# Substitutions in a minibinder against Legionella arsenate reductase

Target, Legionella arsenate reductase: MQKITIYHNPRCSKSRKALELLQNKGISPVIIEYLKTPLDMEQLKVLRAHFALKDFVRVNESIFKELGLSLDNEKGVLQAMLKEPILMQRPIITFKNKAVIGRPPEKVLELLD

Starting binder, 73 residues: SLRELIWYAGMIANIIEDIADDIEYVKLEGNLPREEIVDFLGAKFRELRRVVNMFLEELERYLAGGDSDDDLQ

The site on the target combines loop residues P10, R11, C12, R58, N60, E61 and R90 with helical residues S13, K14, R16, S62, F64 and K65. The binder meets this largely positive surface with helix 1 and a few side chains from helix 2.

All structures and effects on binding are computed predictions, not measurements. Each candidate makes substitutions in the incumbent, the best binder design so far.

## K to L at position 44, E to L at 47, R to P at 50

Problem: How does replacing these three charged residues in helix 2 affect the design?

Solution: By the model, binding becomes far less likely, and no reliable pose emerges. Binder E47 hydrogen-bonds to target S62 and binder R50 pairs with target E66, while binder K44 has no steady partner. Lost polar contacts or a proline-distorted helix could be responsible. The starting design stays.

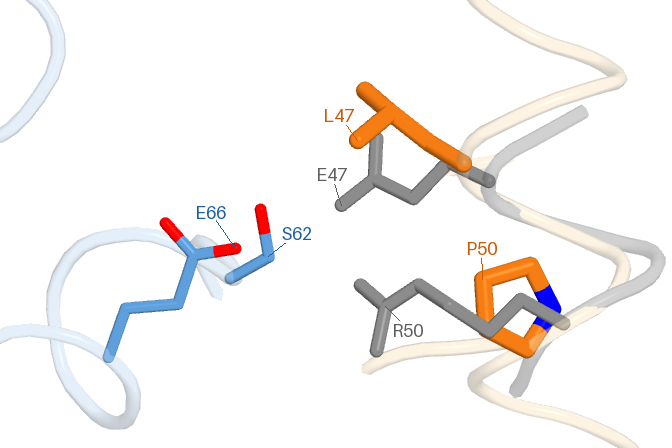
E to L at position 47 and R to P at 50, with old side chains gray, new ones orange, and target S62 and E66 blue. Each close-up shows one of several predicted models, with close polar atoms joined by dashes; some don't hold up in repeat predictions, and the text doesn't count them.

## G to L at position 10

Problem: What follows from giving this helix 1 glycine a hydrophobic side chain?

Solution: The model finds the candidate more likely to bind, making it the incumbent. Leucine, like glycine, only grazes target N60. Elsewhere, binder W7 gains a hydrogen bond to the target's V59 backbone, and binder M11 and E47 settle against target N60 and S62, respectively. Leucine may act indirectly by steadying the helix.

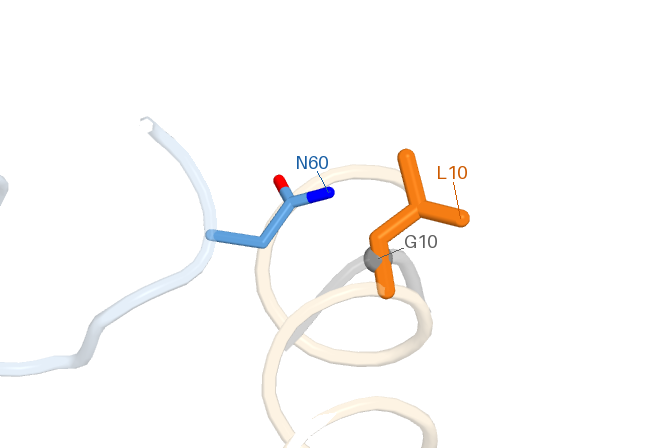
G to L at position 10, beside target N60.

## E to H at position 47

Problem: Can histidine stand in for this helix 2 glutamate?

Solution: Predicted binding is far less likely, so E47 stays. Glutamate touches and hydrogen-bonds to target S62, despite the like charge of target E61 nearby. With histidine, the binder cannot be placed confidently, suggesting that glutamate's shape or charge matters.

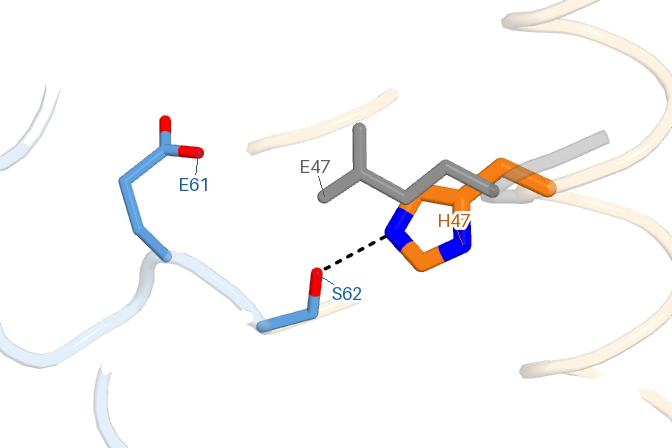
E to H at position 47, with target E61 and S62.

## W to F at position 7, D to Q at 22, L to F at 28

Problem: How do two phenylalanines and a glutamine fare along helix 1?

Solution: The candidate is much less likely to bind, by the model, and is dropped. In the incumbent, W7 hydrogen-bonds to the target's V59 backbone and rests against target F64 and K65, D22 pairs with target R11, and L28 touches target R16. The new pose is uncertain, and no single substitution can be blamed.

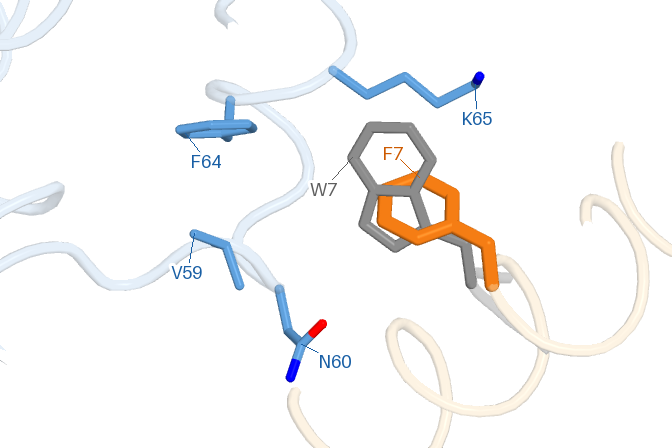
W to F at position 7, with target V59, N60, F64 and K65.

## N to I at position 14, D to Y at 22, Y to W at 25

Problem: What happens when helix 1 becomes more hydrophobic at these positions?

Solution: The model makes binding far less likely, and the incumbent holds. Binder N14 hydrogen-bonds to the target's R58, E61 and N60 backbone, whereas isoleucine keeps only the packing against N60. Binder Y22 trades a salt bridge for packing against target R11, and binder W25 touches target R16 as well as P10 and R11. Binder W7 also loses its hydrogen bond. The missing N14 network is a plausible cause, though it is not isolated.

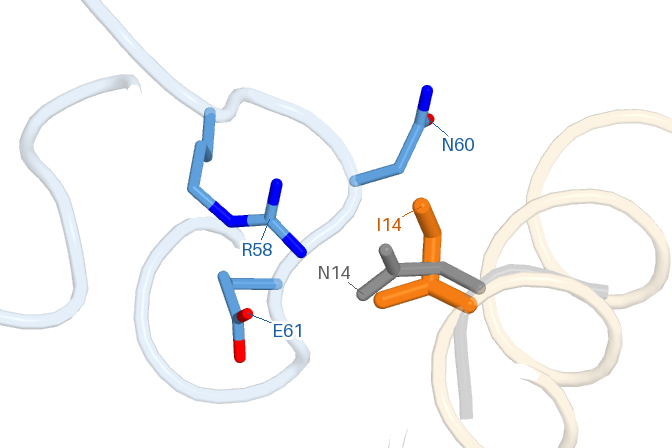
N to I at position 14, with target R58, N60 and E61.

## F to E at position 40

Problem: Does an acid suit this aromatic position in helix 2?

Solution: Binding is far less likely in the model, so F40 remains. Its ring lies against target R11. Glutamate could in principle pair with that arginine, yet yields no dependable pose. A broad nonpolar surface seems to matter more here than opposite charge.

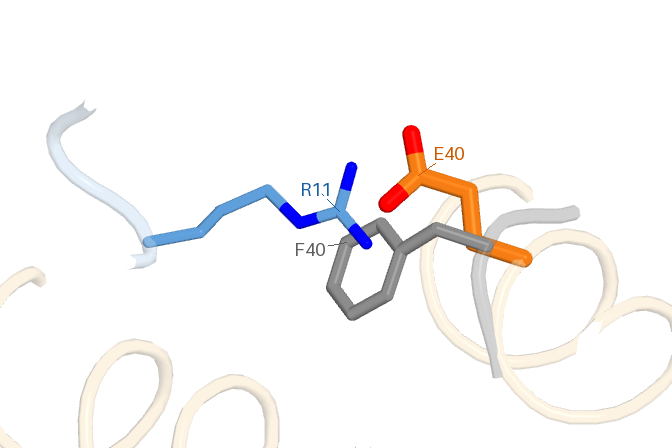
F to E at position 40, laid onto the earlier design's pose beside target R11.

## W to Q at position 7, D to Y at 22, M to E at 54

Problem: What comes of these substitutions across helices 1 and 2?

Solution: By the model, this candidate is more likely to bind, and all three substitutions carry forward. Binder Q7 hydrogen-bonds to target K65, replacing tryptophan's packing and backbone bond. Binder Y22 lies against target R11 in place of aspartate's salt bridge, plausibly because aromatic rings suit arginine's flat, charged end. Position 54 has no lasting target contact before or after. The credit belongs to the set.

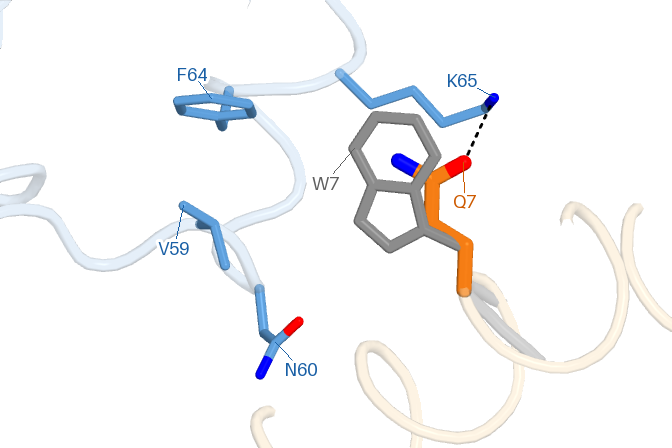
W to Q at position 7, with target V59, N60, F64 and K65.

## L to G at position 10, D to N at 18

Problem: How does the design respond when helix 1 regains its glycine and loses a negative charge?

Solution: The model judges binding more likely, and this becomes the incumbent. Position 10 still only brushes target N60. Binder D18 forms salt bridges with target R58 and R90 but sits near the negative target E61. Asparagine hydrogen-bonds to R90 without that repulsion, and binder E47 also ceases to crowd E61. Relief of like charges may explain the gain, although the two substitutions are not separated.

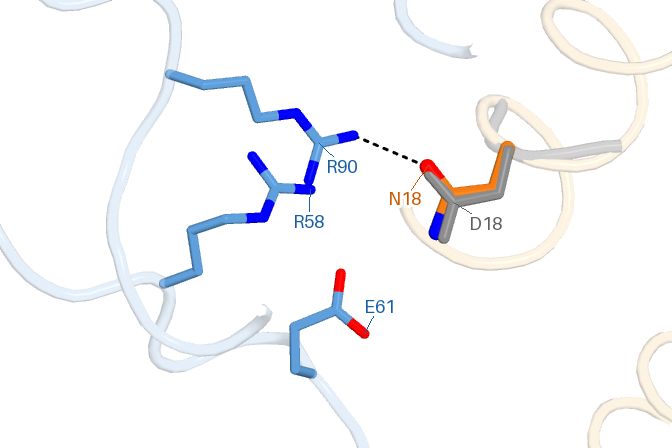
D to N at position 18, with target R58, E61 and R90.

## Y to R at position 25

Problem: What does arginine do in place of this helix 1 tyrosine?

Solution: It leaves the design far less likely to bind, by the model, and is not kept. Tyrosine rests against target P10 and R11. Arginine retains the P10 contact but brings positive charge close to R11, and binder L28 loses touch with target R16. Repulsion is a likely contributor.

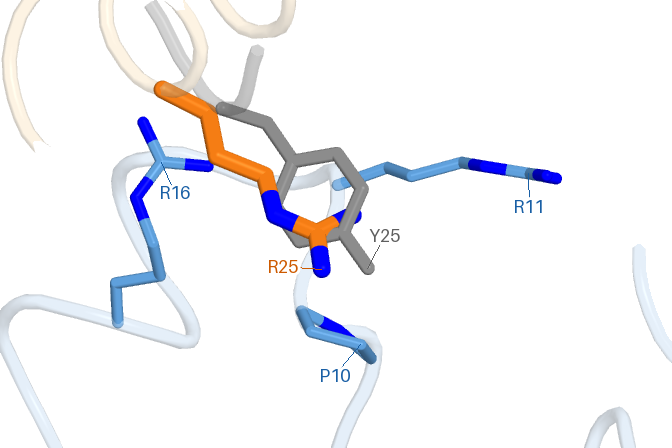
Y to R at position 25, with target P10, R11 and R16.

## Q to E at position 7, I to F at 15, F to L at 40

Problem: What if helix 1 gains an acid and a ring while helix 2 gives up a ring?

Solution: Modelled binding becomes much less likely, so the incumbent stands. Binder E7 turns the hydrogen bond with target K65 into a salt bridge, and binder F15 meets target S62 more fully than isoleucine does. However, binder L40 scarcely reaches target R11, and binder N18 and E47 lose their hydrogen bonds to target R90 and S62. These losses may outweigh the additions.

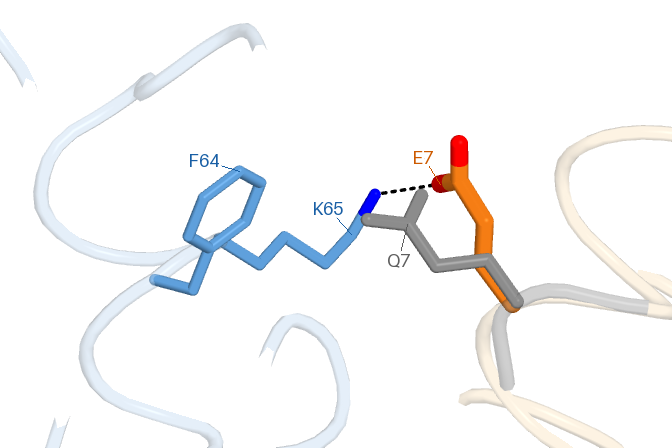
Q to E at position 7, with target F64 and K65.

## M to Y at position 11, E to K at 24, E to Q at 47

Problem: How does a bulkier position 11 combine with replacing an acid in each of helices 1 and 2?

Solution: The model rates the candidate far less likely to bind, and it is set aside without a trustworthy pose. In the incumbent, M11 nestles against target N60, S62 and K65, E24 pairs with target R16, and E47 hydrogen-bonds to target S62. Crowding at 11, repulsion at 24 or lost charge at 47 could each contribute.

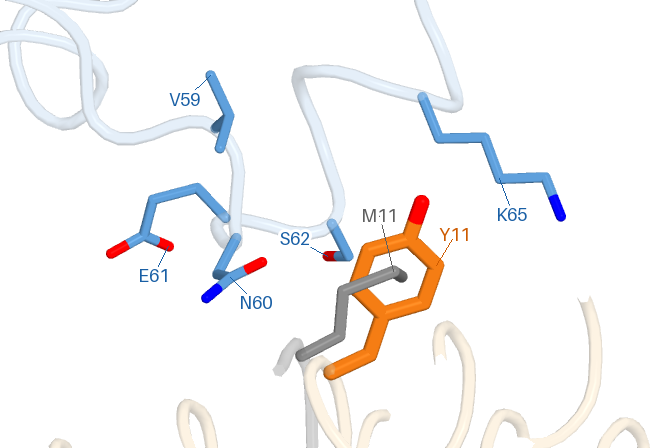
M to Y at position 11, with target V59, N60, E61, S62 and K65.

## E to D at position 24, E to R at 47

Problem: What results from a shorter acid in helix 1 and a reversed charge in helix 2?

Solution: Together they make binding far less likely, by the model, and both glutamates stay. Binder D24 keeps the salt bridge to target R16 but loses the packing, while binder R47 still hydrogen-bonds to target S62. These modest contact changes do not explain so large a drop.

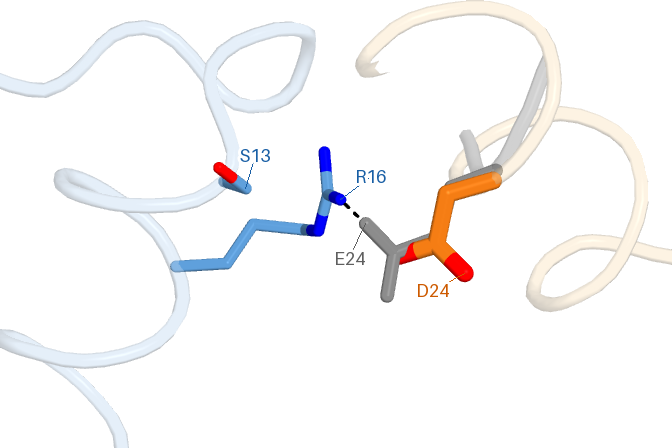
E to D at position 24, with target S13 and R16.

## N to R at position 14, D to I at 21

Problem: Can larger side chains replace these small polar residues in helix 1?

Solution: The candidate is predicted to be far less likely to bind and is discarded. Binder N14 hydrogen-bonds to target R58, N60 and E61, and binder D21 to both the backbone and side chain of target S13. Arginine may be too long, and isoleucine's side chain cannot hydrogen-bond, but no reliable pose is available to check either idea.

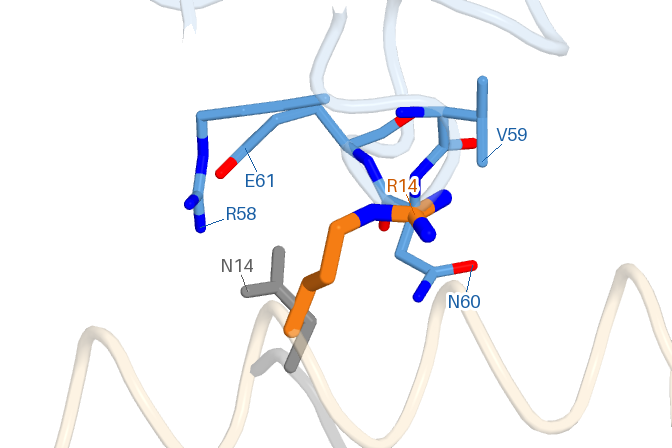
N to R at position 14, laid onto the earlier design's pose with target R58, V59, N60 and E61.

## G to Y at position 10, M to N at 11

Problem: What is the effect of these neighbouring substitutions in helix 1?

Solution: By the model, binding is less likely, and neither is kept. Binder Y10, like glycine, only skims target N60. Binder N11 exchanges methionine's packing for hydrogen bonds to the target's S62 and N60 backbone. Binder Q7 loses its bond to target K65, and binder N18 switches from target R90 to E61. The new bonds apparently fail to compensate.

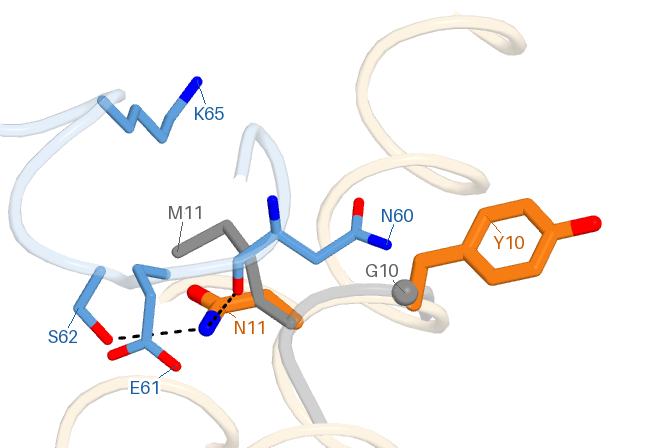
M to N at position 11 and G to Y at 10, with target N60, E61, S62 and K65.

## I to Q at position 15

Problem: Does a polar side chain suit this helix 1 position?

Solution: Glutamine makes the design less likely to bind in the model, so I15 stays. Isoleucine lightly touches target S62, whereas glutamine has no steady partner, and binder N18 gains a hydrogen bond to target E61. The contacts offer no clear reason for the decline.

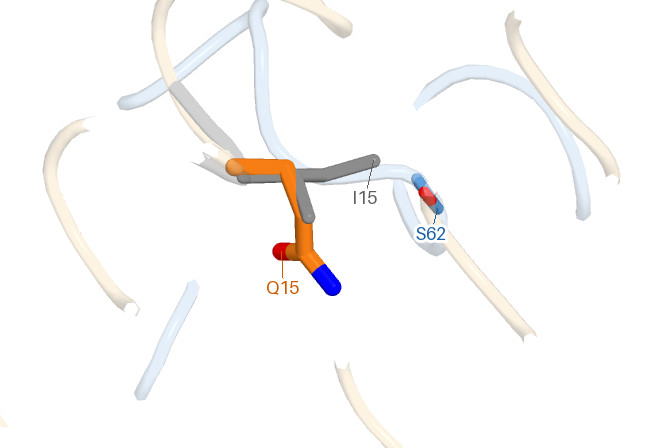
I to Q at position 15, beside target S62.

## Q to W at position 7, N to D at 18, Y to D at 22

Problem: What happens when these helix 1 positions return to their starting residues?

Solution: The model considers binding far less likely, and the incumbent remains. Binder W7 regains its contacts with target V59, F64 and K65 in place of glutamine's hydrogen bond. The aspartates restore salt bridges to target R58, R90 and R11, but tyrosine's packing disappears, and binder D18 and E47 again sit near target E61. Only E54 distinguishes this candidate from the start, so that substitution alone does not account for the earlier gains.

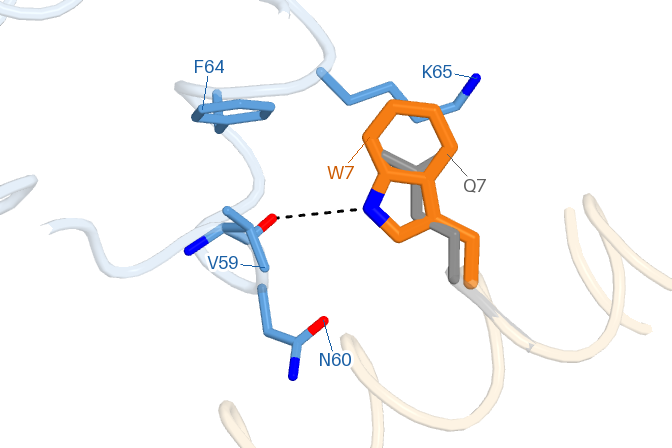
Q to W at position 7, with target V59, N60, F64 and K65.

## Y to S at position 25

Problem: Can a small hydroxyl side chain replace this helix 1 tyrosine?

Solution: With serine, predicted binding is less likely, and Y25 is retained. Tyrosine covers target P10 and R11, while serine hardly reaches target P10 and R16. Binder E17 gains a salt bridge to target R103 and binder N18 a hydrogen bond to target E61, but these seem not to make up for the missing ring.

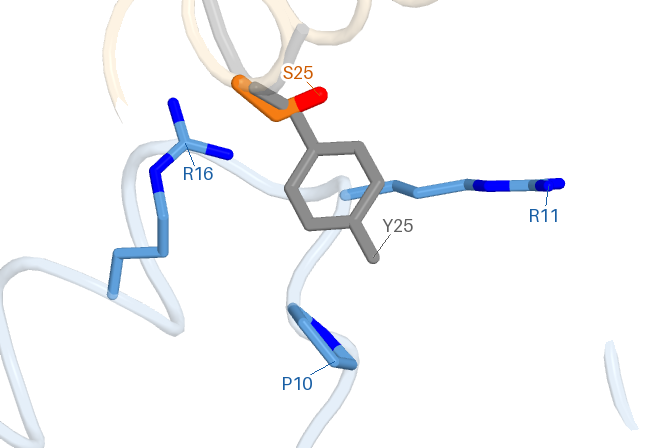
Y to S at position 25, with target P10, R11 and R16.

## The resulting design

Best design overall: SLRELIQYAGMIANIIENIADYIEYVKLEGNLPREEIVDFLGAKFRELRRVVNEFLEELERYLAGGDSDDDLQ

It carries W to Q at position 7, D to N at 18, D to Y at 22 and M to E at 54. By the model, it is far more likely to bind than the start, and its interface is confidently predicted.

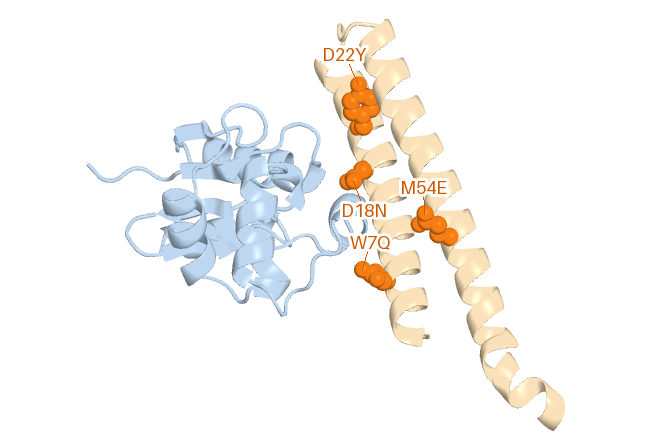
The whole final complex, with the target pale blue, the binder pale orange, and side chains that differ from the start as orange spheres.

## What this target wants from a binder

The predictions favor aromatic side chains around target P10 and R11, supplied by binder Y22, Y25 and F40. Single substitutions support Y25 and F40, while the evidence for Y22 comes only from combinations.

Near target R58, E61 and R90, they favor small neutral amides at binder positions 14 and 18. The preferred design also has Q7 hydrogen-bonding to target K65, Y8 resting against that lysine, and nonpolar M11 and I15 near target S62. Its acids E17, D21, E24 and E47 meet target K14, S13, R16 and S62, respectively, with binder L28 also against R16. Among these binder residues, only I15 and E47 are tested alone.

The predictions argue against stripping the rings from around target R11, placing positive charge beside it, or replacing binder E47. Less directly, they discourage disrupting the hydrogen bonds of binder N14 and D21, or putting an acid at position 18 beside target E61. Even on this positive surface, extra salt bridges do not reliably improve predicted binding.